The target was a bacterial glutaredoxin.

Target sequence: MITRPIILTAEKLFNTTPIERSEEEQAAIDEQTRSMAMYEFQACPYCVKTRRALKRLNLKIECRDALNNQEYKQELTTKGGKFQVPCLRINDKDQDIWMYESSDIIKYLDQRFGSAVS

Starting antibody Fv, with its heavy (H:) and light (L:) chains each numbered sequentially: VH: QVQLQQSGPRLVRPSQTLSLTCAISGDSVNANLRSWSWIRQSPSRGLEWLGRTLRLGVPLNDYAVSVKSRITVNPDTSRNQFTLQLNSVTPEDTALYYCARSEIKTKGSGDAFDYWGQGTLVTVSS VL: QSALTQPASVSGSPGQSITISCTGTSSDTGRDDYISWYQQHPDKAPKVLLYEVSKRPSGVSSRFSGSKSGNTASLTISGLQAEDQADYHCSSGKSLFTHVFGGGTKLTVL

Backbone model:
Amino acid sequence: MITRPIILTAEKLFNTTPIERSEEEQAAIDEQTRSMAMYEFQACPYCVKTRRALKRLNLKIECRDALNNQEYKQELTTKGGKFQVPCLRINDKDQDIWMYESSDIIKYLDQRFGSAVS
Amino acid sequence: QVQLQQSGPRLVRPSQTLSLTCAISGDSVNANLRSWSWIRQSPSRGLEWLGRTLRLGVPLNDYAVSVKSRITVNPDTSRNQFTLQLNSVTPEDTALYYCARSEIKTKGSGDAFDYWGQGTLVTVSS
Amino acid sequence: QSALTQPASVSGSPGQSITISCTGTSSDTGRDDYISWYQQHPDKAPKVLLYEVSKRPSGVSSRFSGSKSGNTASLTISGLQAEDQADYHCSSGKSLFTHVFGGGTKLTVL
């Protein structure tokens, strides 16, 4: 039987608690993330790390399976420029950015969306 | 033609805040996919990137770990300039300070510094 | 943390070719094509010579060329001229949020 202090520590390390925002603030965030997509492989460790950041930041960013979906694979390779995951695409009126490297993606998302109001 | 013009004091006392300004002509500090950096140079450390302000749809900042707790880089759209504030300086902050521009590529990361200011030698001394 | 290592100095005679190396760890240079080179004359700001390993901006002489093999980038100056005497800096910008410079190389033209 795992002791309660060990259980609580393990749960804290593996349990991602989403940022709480007011309904109005969350709706504004969700509108901004509509222009974003995350190209990924389900089992890639760097993609797992990035998806945990999406959950922690409570972001509704579309995840696109670039391993099993040929259209997403082609988009990532040709439009993004290399077949590498994770990759965050930011495609809106003024920009079409393909951001590689999980550490860059997480830092960008933290800086842009990490200011929570509970 | 893009030009960067620096201004600010050349002598700052220990524990004070170092403040420098970089005025931009031929471009906009608020332009999307532009990055505006401060870089310093000393004999002991060579060129050292300190931090930046940039725009990727929204304004963002990045700071080097070595100065992250003491640095602020702010754009000023109305004056078309950006500033460096480095708090709690010590003599080890004595250096030649540059501002520099880079363009952010839409594919991948990392860009060269294509335009530089003239440099400002800042001495931190009692 | 990881720094880009350059030789402290290099020398050559007019007309020779010389090469300046820039070596990092795999986290700094090994998987990234965003290596840049800067020339700096005394009392002047650095000037970009090369970006993306080997690309030259408009107005930079074709005597300057760049390459990369593994974790080492190289700047080659062919047909060395007296005005090439300067400091040369490499940088890595493989990350949006990380910029690293080499220690610099002083080139002396004899």

All structures and binding effects described here were computed, not measured.

The first variant combined H:Leu33Asn with H:Ser109Lys and ranked worse than the starting design. In CDR-H1, H:Leu33 had packed against target Ile97, whereas the asparagine only grazed target Asp94, Gln95 and Ile97. Position H:109, in CDR-H3, made no stable contact before or after, although nearby H:Lys107 gained packing against target Lys79. Trading a hydrophobic partner of Ile97 for a polar amide was a plausible cost, but the two changes were not separated. The starting design remained the parent, the one on which the next changes were made.

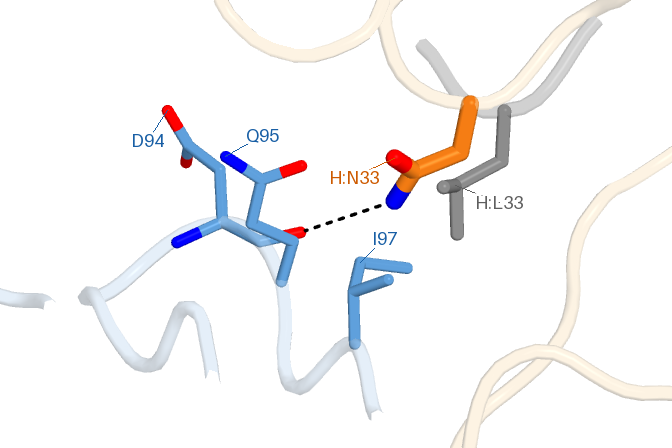
H:Leu33Asn, with the old side chain in gray, the new one in orange, and target Asp94, Gln95 and Ile97 in blue. These views use one predicted model apiece and draw its polar contacts as dashes; some don't hold up in repeat predictions, and the text doesn't count them.

H:Asn32His, H:Leu56Asn and L:Phe97Val together were predicted to be very harmful. In the parent, H:Asn32 hydrogen-bonded to target Gln95, H:Leu56 lay against target Tyr108, and L:Phe97 covered the target's helical residues Asp104, Lys107 and Tyr108. The variant could not be placed reliably on the target, so its contacts were unknown. Making one partner of Tyr108 polar while shrinking another may have removed too much hydrophobic packing.

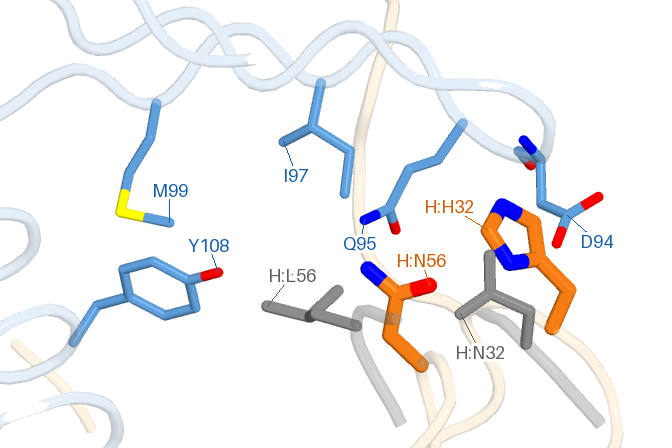
H:Leu56Asn and H:Asn32His, overlaid on the parent's pose, with target Asp94, Gln95, Ile97, Met99 and Tyr108.

With H:Leu56Ile alone, in CDR-H2, computed binding went up. Isoleucine kept the leucine's packing against target Tyr108 and added a hydrogen bond from its own backbone to that residue. The two side chains are equal in size, but isoleucine branches closer to the main chain, which may have settled the loop into a shape suited to this bond. This variant became the parent.

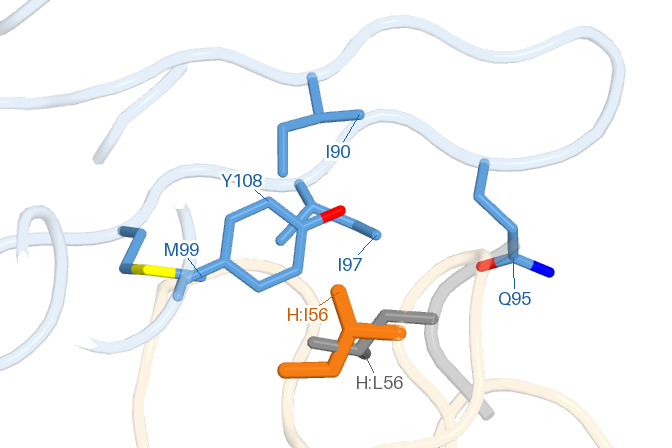
H:Leu56Ile with target Ile90, Gln95, Ile97, Met99 and Tyr108.

Pairing H:Ser109Tyr with L:Leu96Ile was predicted to be advantageous. Like the serine before it, H:Tyr109 had no persistent target contact in this model. In CDR-L3, L:Ile96 still packed against target Met99 and kept its backbone hydrogen bond to target Asp104, though not the leucine's packing against that aspartate. These contacts did not explain the gain. Both changes were carried forward.

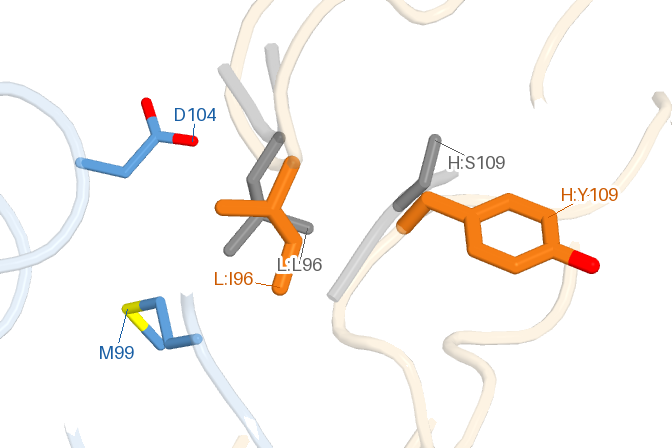
L:Leu96Ile and H:Ser109Tyr with target Met99 and Asp104.

A variant carrying H:Lys105Trp, H:Thr106Tyr and L:Arg31Trp ranked far worse than the new parent. H:Thr106 had formed a backbone-to-backbone hydrogen bond with Trp98, in a target strand, but the tyrosine merely brushed target Asp96, Ile97 and Trp98. H:Trp105 lost the lysine's faint contact with target Ile97, and position L:31 exchanged a glancing contact with target Tyr100 for one with Lys82. Two adjacent bulky rings may have pulled CDR-H3 away from the strand.

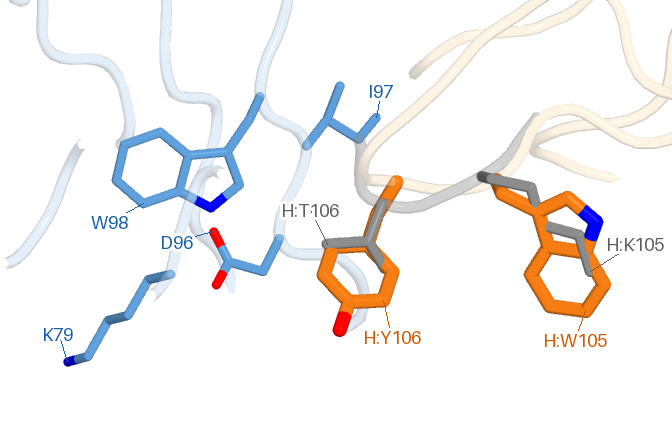
H:Thr106Tyr and H:Lys105Trp with target Lys79, Asp96, Ile97 and Trp98.

The reversion H:Ile56Leu, together with L:Arg31Trp, was predicted to be harmful. Leucine still rested on target Tyr108 but lacked the backbone hydrogen bond, and the tryptophan in CDR-L1 lost the arginine's slight contact with target Tyr100. This agreed with the earlier preference for isoleucine at H:56, although the tryptophan could also have contributed.

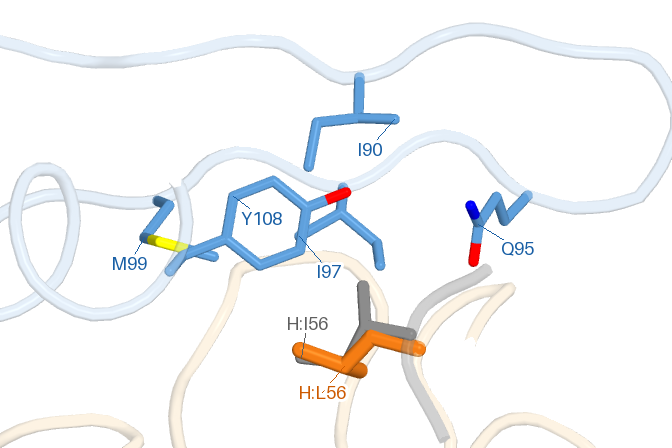
H:Ile56Leu with target Ile90, Gln95, Ile97, Met99 and Tyr108.

With L:Gly30Asp and L:Ser95Arg, computed binding went down sharply. L:Ser95 had hydrogen-bonded to target Asp104, and L:Gly30 had just reached target Lys82. Neither replacement held a stable contact, and the binder shifted on the target. Arginine might look like a natural partner for aspartate, but a site that fits a short hydroxyl may have no room for it. Replacing a flexible glycine could also have strained CDR-L1.

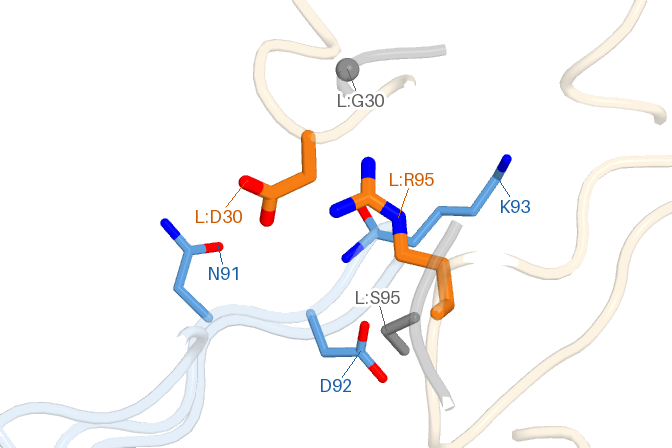
L:Ser95Arg and L:Gly30Asp, with the parent overlaid on the variant's pose, beside target Asn91, Asp92 and Lys93.

H:Leu33Trp plus H:Thr106Asn was predicted to be severely damaging. The original residues had engaged neighboring positions on the target strand, the leucine packing against Ile97 and the threonine pairing its backbone with that of Trp98. No trustworthy model of the complex emerged, so crowding by the large indole ring was only a guess.

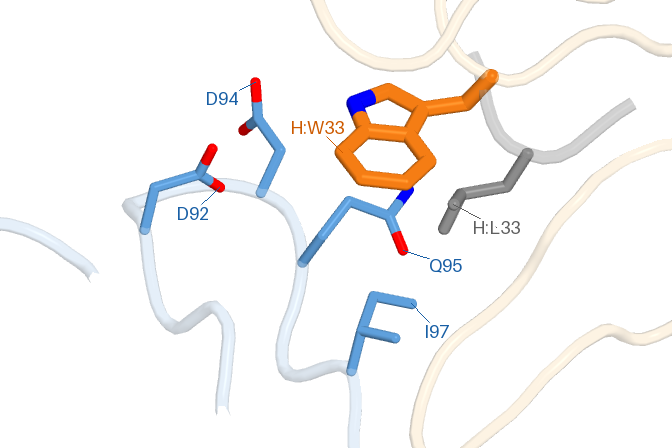
H:Leu33Trp with target Asp92, Asp94, Gln95 and Ile97.

The combination of H:Thr106Ile and L:Phe97Tyr ranked far worse. It altered both a backbone partner of target Trp98 and the ring lying across target Asp104, Lys107 and Tyr108, and the binder's placement became uncertain. Tyrosine adds only a hydroxyl, but burying one without a partner is costly. That, or the isoleucine in CDR-H3, could have been responsible.

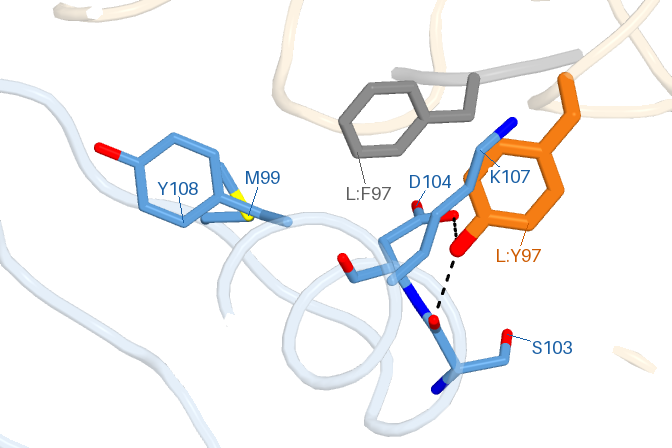
L:Phe97Tyr with target Met99, Ser103, Asp104, Lys107 and Tyr108.

When H:Asn32Tyr accompanied H:Lys105Thr, computed binding went down steeply. The asparagine had hydrogen-bonded to target Gln95, while the lysine had only skimmed target Ile97. Losing the compact amide seemed the likelier cause, but there was no dependable structure to check this against.

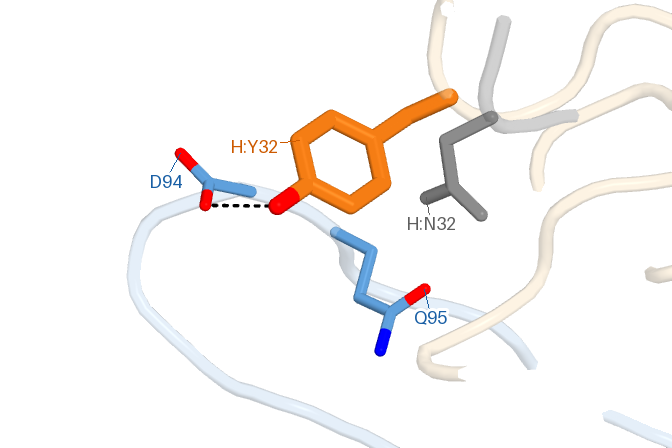
H:Asn32Tyr with target Asp94 and Gln95.

On its own, H:Gly108Leu was predicted to be harmful. The glycine had shared a main-chain hydrogen bond with target Trp98, which leucine gave up for packing against target Ile97 and Met99. Elsewhere, H:Tyr109 came to rest on target Tyr100, but L:Ser95 lost its hydrogen bond to target Asp104. In this parent, the added packing apparently did not repay the lost bonds.

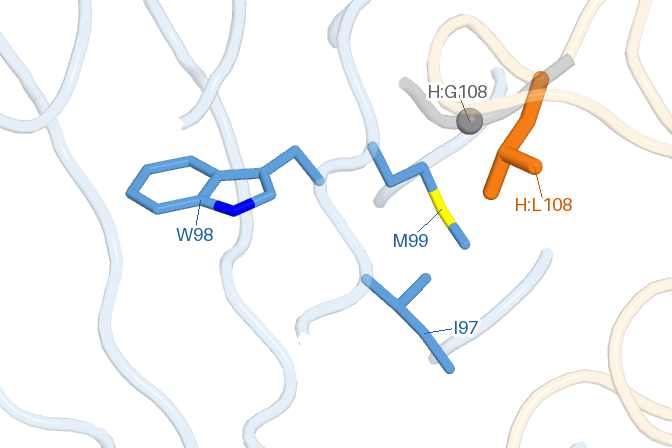
H:Gly108Leu with target Ile97, Trp98 and Met99.

H:Val58Thr with H:Thr106Arg ranked far worse. Position H:58 still packed against target Arg112, and H:106 still paired with the backbone of target Trp98, so the contacts offered no explanation for the loss.

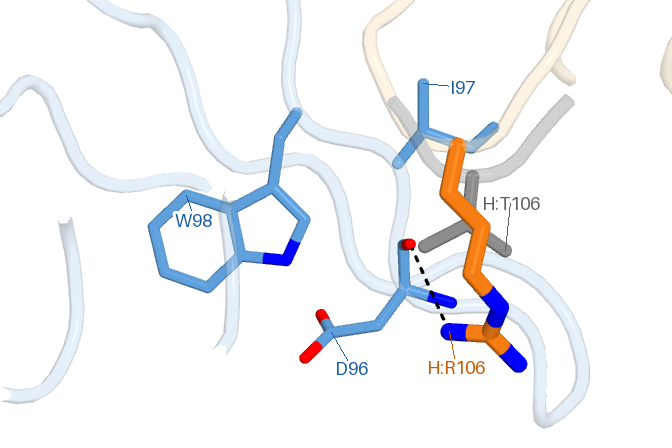
H:Thr106Arg with target Asp96, Ile97 and Trp98.

Introducing H:Leu33Met and L:Ile96Lys was predicted to be highly damaging. In the parent, H:Leu33 sat against target Ile97, while L:Ile96 met target Met99 and bonded through its backbone to target Asp104. The variant had no reliable binding arrangement. Placing a charge against the nonpolar Met99 was a reasonable suspect, though the heavy-chain change could not be excluded.

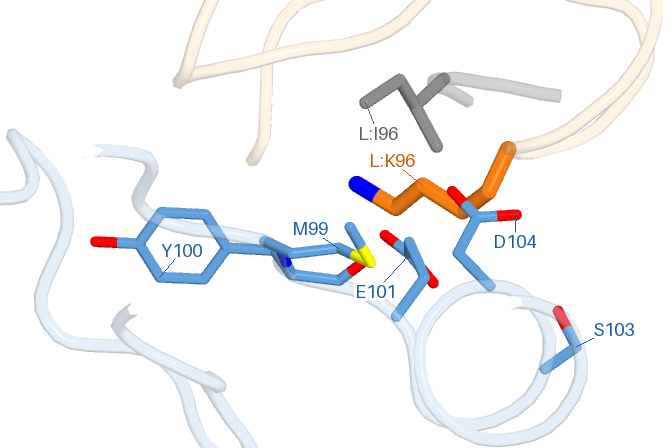
L:Ile96Lys, overlaid on the parent's pose, with target Met99, Tyr100, Glu101, Ser103 and Asp104.

H:Gly57Ile, H:Thr106Gln and H:Gly108Leu together were predicted to be helpful. H:Gly57 had hardly reached target Gln95 and Arg112, whereas isoleucine packed against target Ile97. H:Gln106 kept the backbone pairing with target Trp98 and added a hydrogen bond to the backbone of target Asp96. H:Leu108 again exchanged its bond to Trp98 for packing against target Ile97 and Met99. Elsewhere, L:Arg31 gained a salt bridge to target Glu101, and H:Leu33 lost its packing against Ile97.

Because H:Gly108Leu alone had ranked worse, its companions presumably either outweighed its cost or helped it fit, and this time the L:Ser95 hydrogen bond survived. No single change could be credited, and all three passed into the new parent.

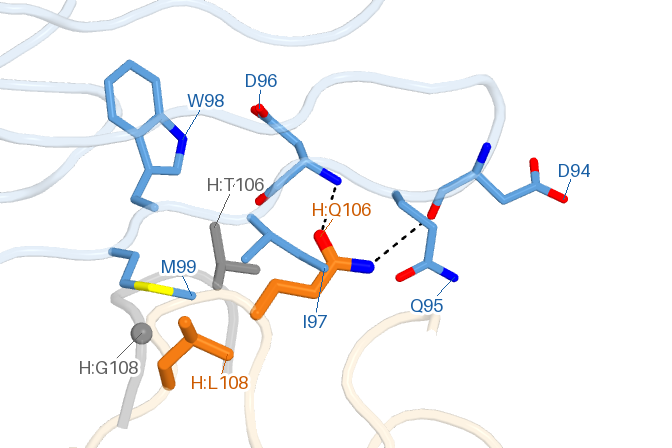
H:Thr106Gln and H:Gly108Leu with target Asp94, Gln95, Asp96, Ile97, Trp98 and Met99.

With H:Val58Thr alone, computed binding went down. Valine had packed against target Tyr108 and Arg112 in this parent, and threonine retained only Arg112. The two side chains have nearly the same shape, which suggested that the spot beside the aromatic ring preferred a methyl group to a hydroxyl. Valine was kept.

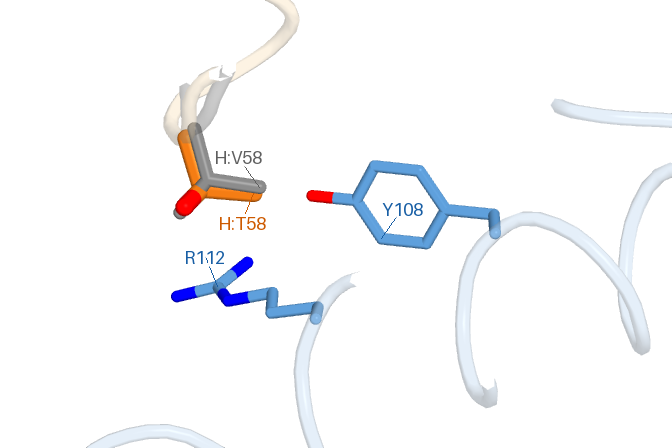
H:Val58Thr with target Tyr108 and Arg112.

The best design overall carried H:Leu56Ile, H:Gly57Ile, H:Thr106Gln, H:Gly108Leu, H:Ser109Tyr and L:Leu96Ile. It ranked far better than the start, and its interface was predicted with confidence.

Final sequence: VH: QVQLQQSGPRLVRPSQTLSLTCAISGDSVNANLRSWSWIRQSPSRGLEWLGRTLRIIVPLNDYAVSVKSRITVNPDTSRNQFTLQLNSVTPEDTALYYCARSEIKQKLYGDAFDYWGQGTLVTVSS VL: QSALTQPASVSGSPGQSITISCTGTSSDTGRDDYISWYQQHPDKAPKVLLYEVSKRPSGVSSRFSGSKSGNTASLTISGLQAEDQADYHCSSGKSIFTHVFGGGTKLTVL

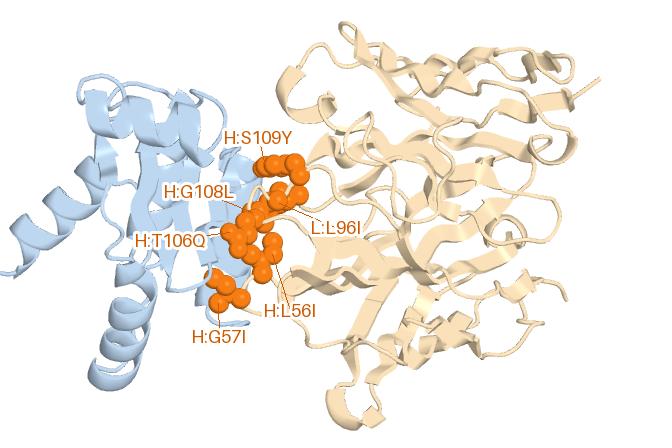
The final complex, with the target in pale blue, the binder in pale orange, and side chains that differ from the start as orange spheres.

The predictions favored a binder that covered target Ile97, Met99 and Tyr108 with nonpolar side chains. Branched aliphatic residues did most of this: isoleucine at H:56, H:57 and L:96, valine at H:58, and leucine at H:60 and H:108, the last favored only alongside other changes. Aromatic rings extended the cover, with L:Phe97 on the target helix and H:Tyr109 packing against target Tyr100 and bonding to its backbone.

Around that patch, the favored design held well-matched polar groups: amides at H:32 and H:106 for target Gln95 and the Asp96 backbone, a small hydroxyl at L:95 for target Asp104, and salt bridges from H:Asp62 to target Lys107 and from L:Arg31 to target Glu101. It also kept backbone hydrogen bonds from H:106, H:56, H:61 and L:96 to target Trp98, Tyr108, Gln111 and Asp104, respectively.

The clearest things to avoid were threonine at H:58 and leucine in place of isoleucine at H:56. Less certainly, because they appeared only in combinations, the predictions disfavored aromatic residues at H:32, H:105, H:106 and L:31, positive charges at H:106, L:95 and L:96, and the replacements tried for H:Leu33 and L:Phe97.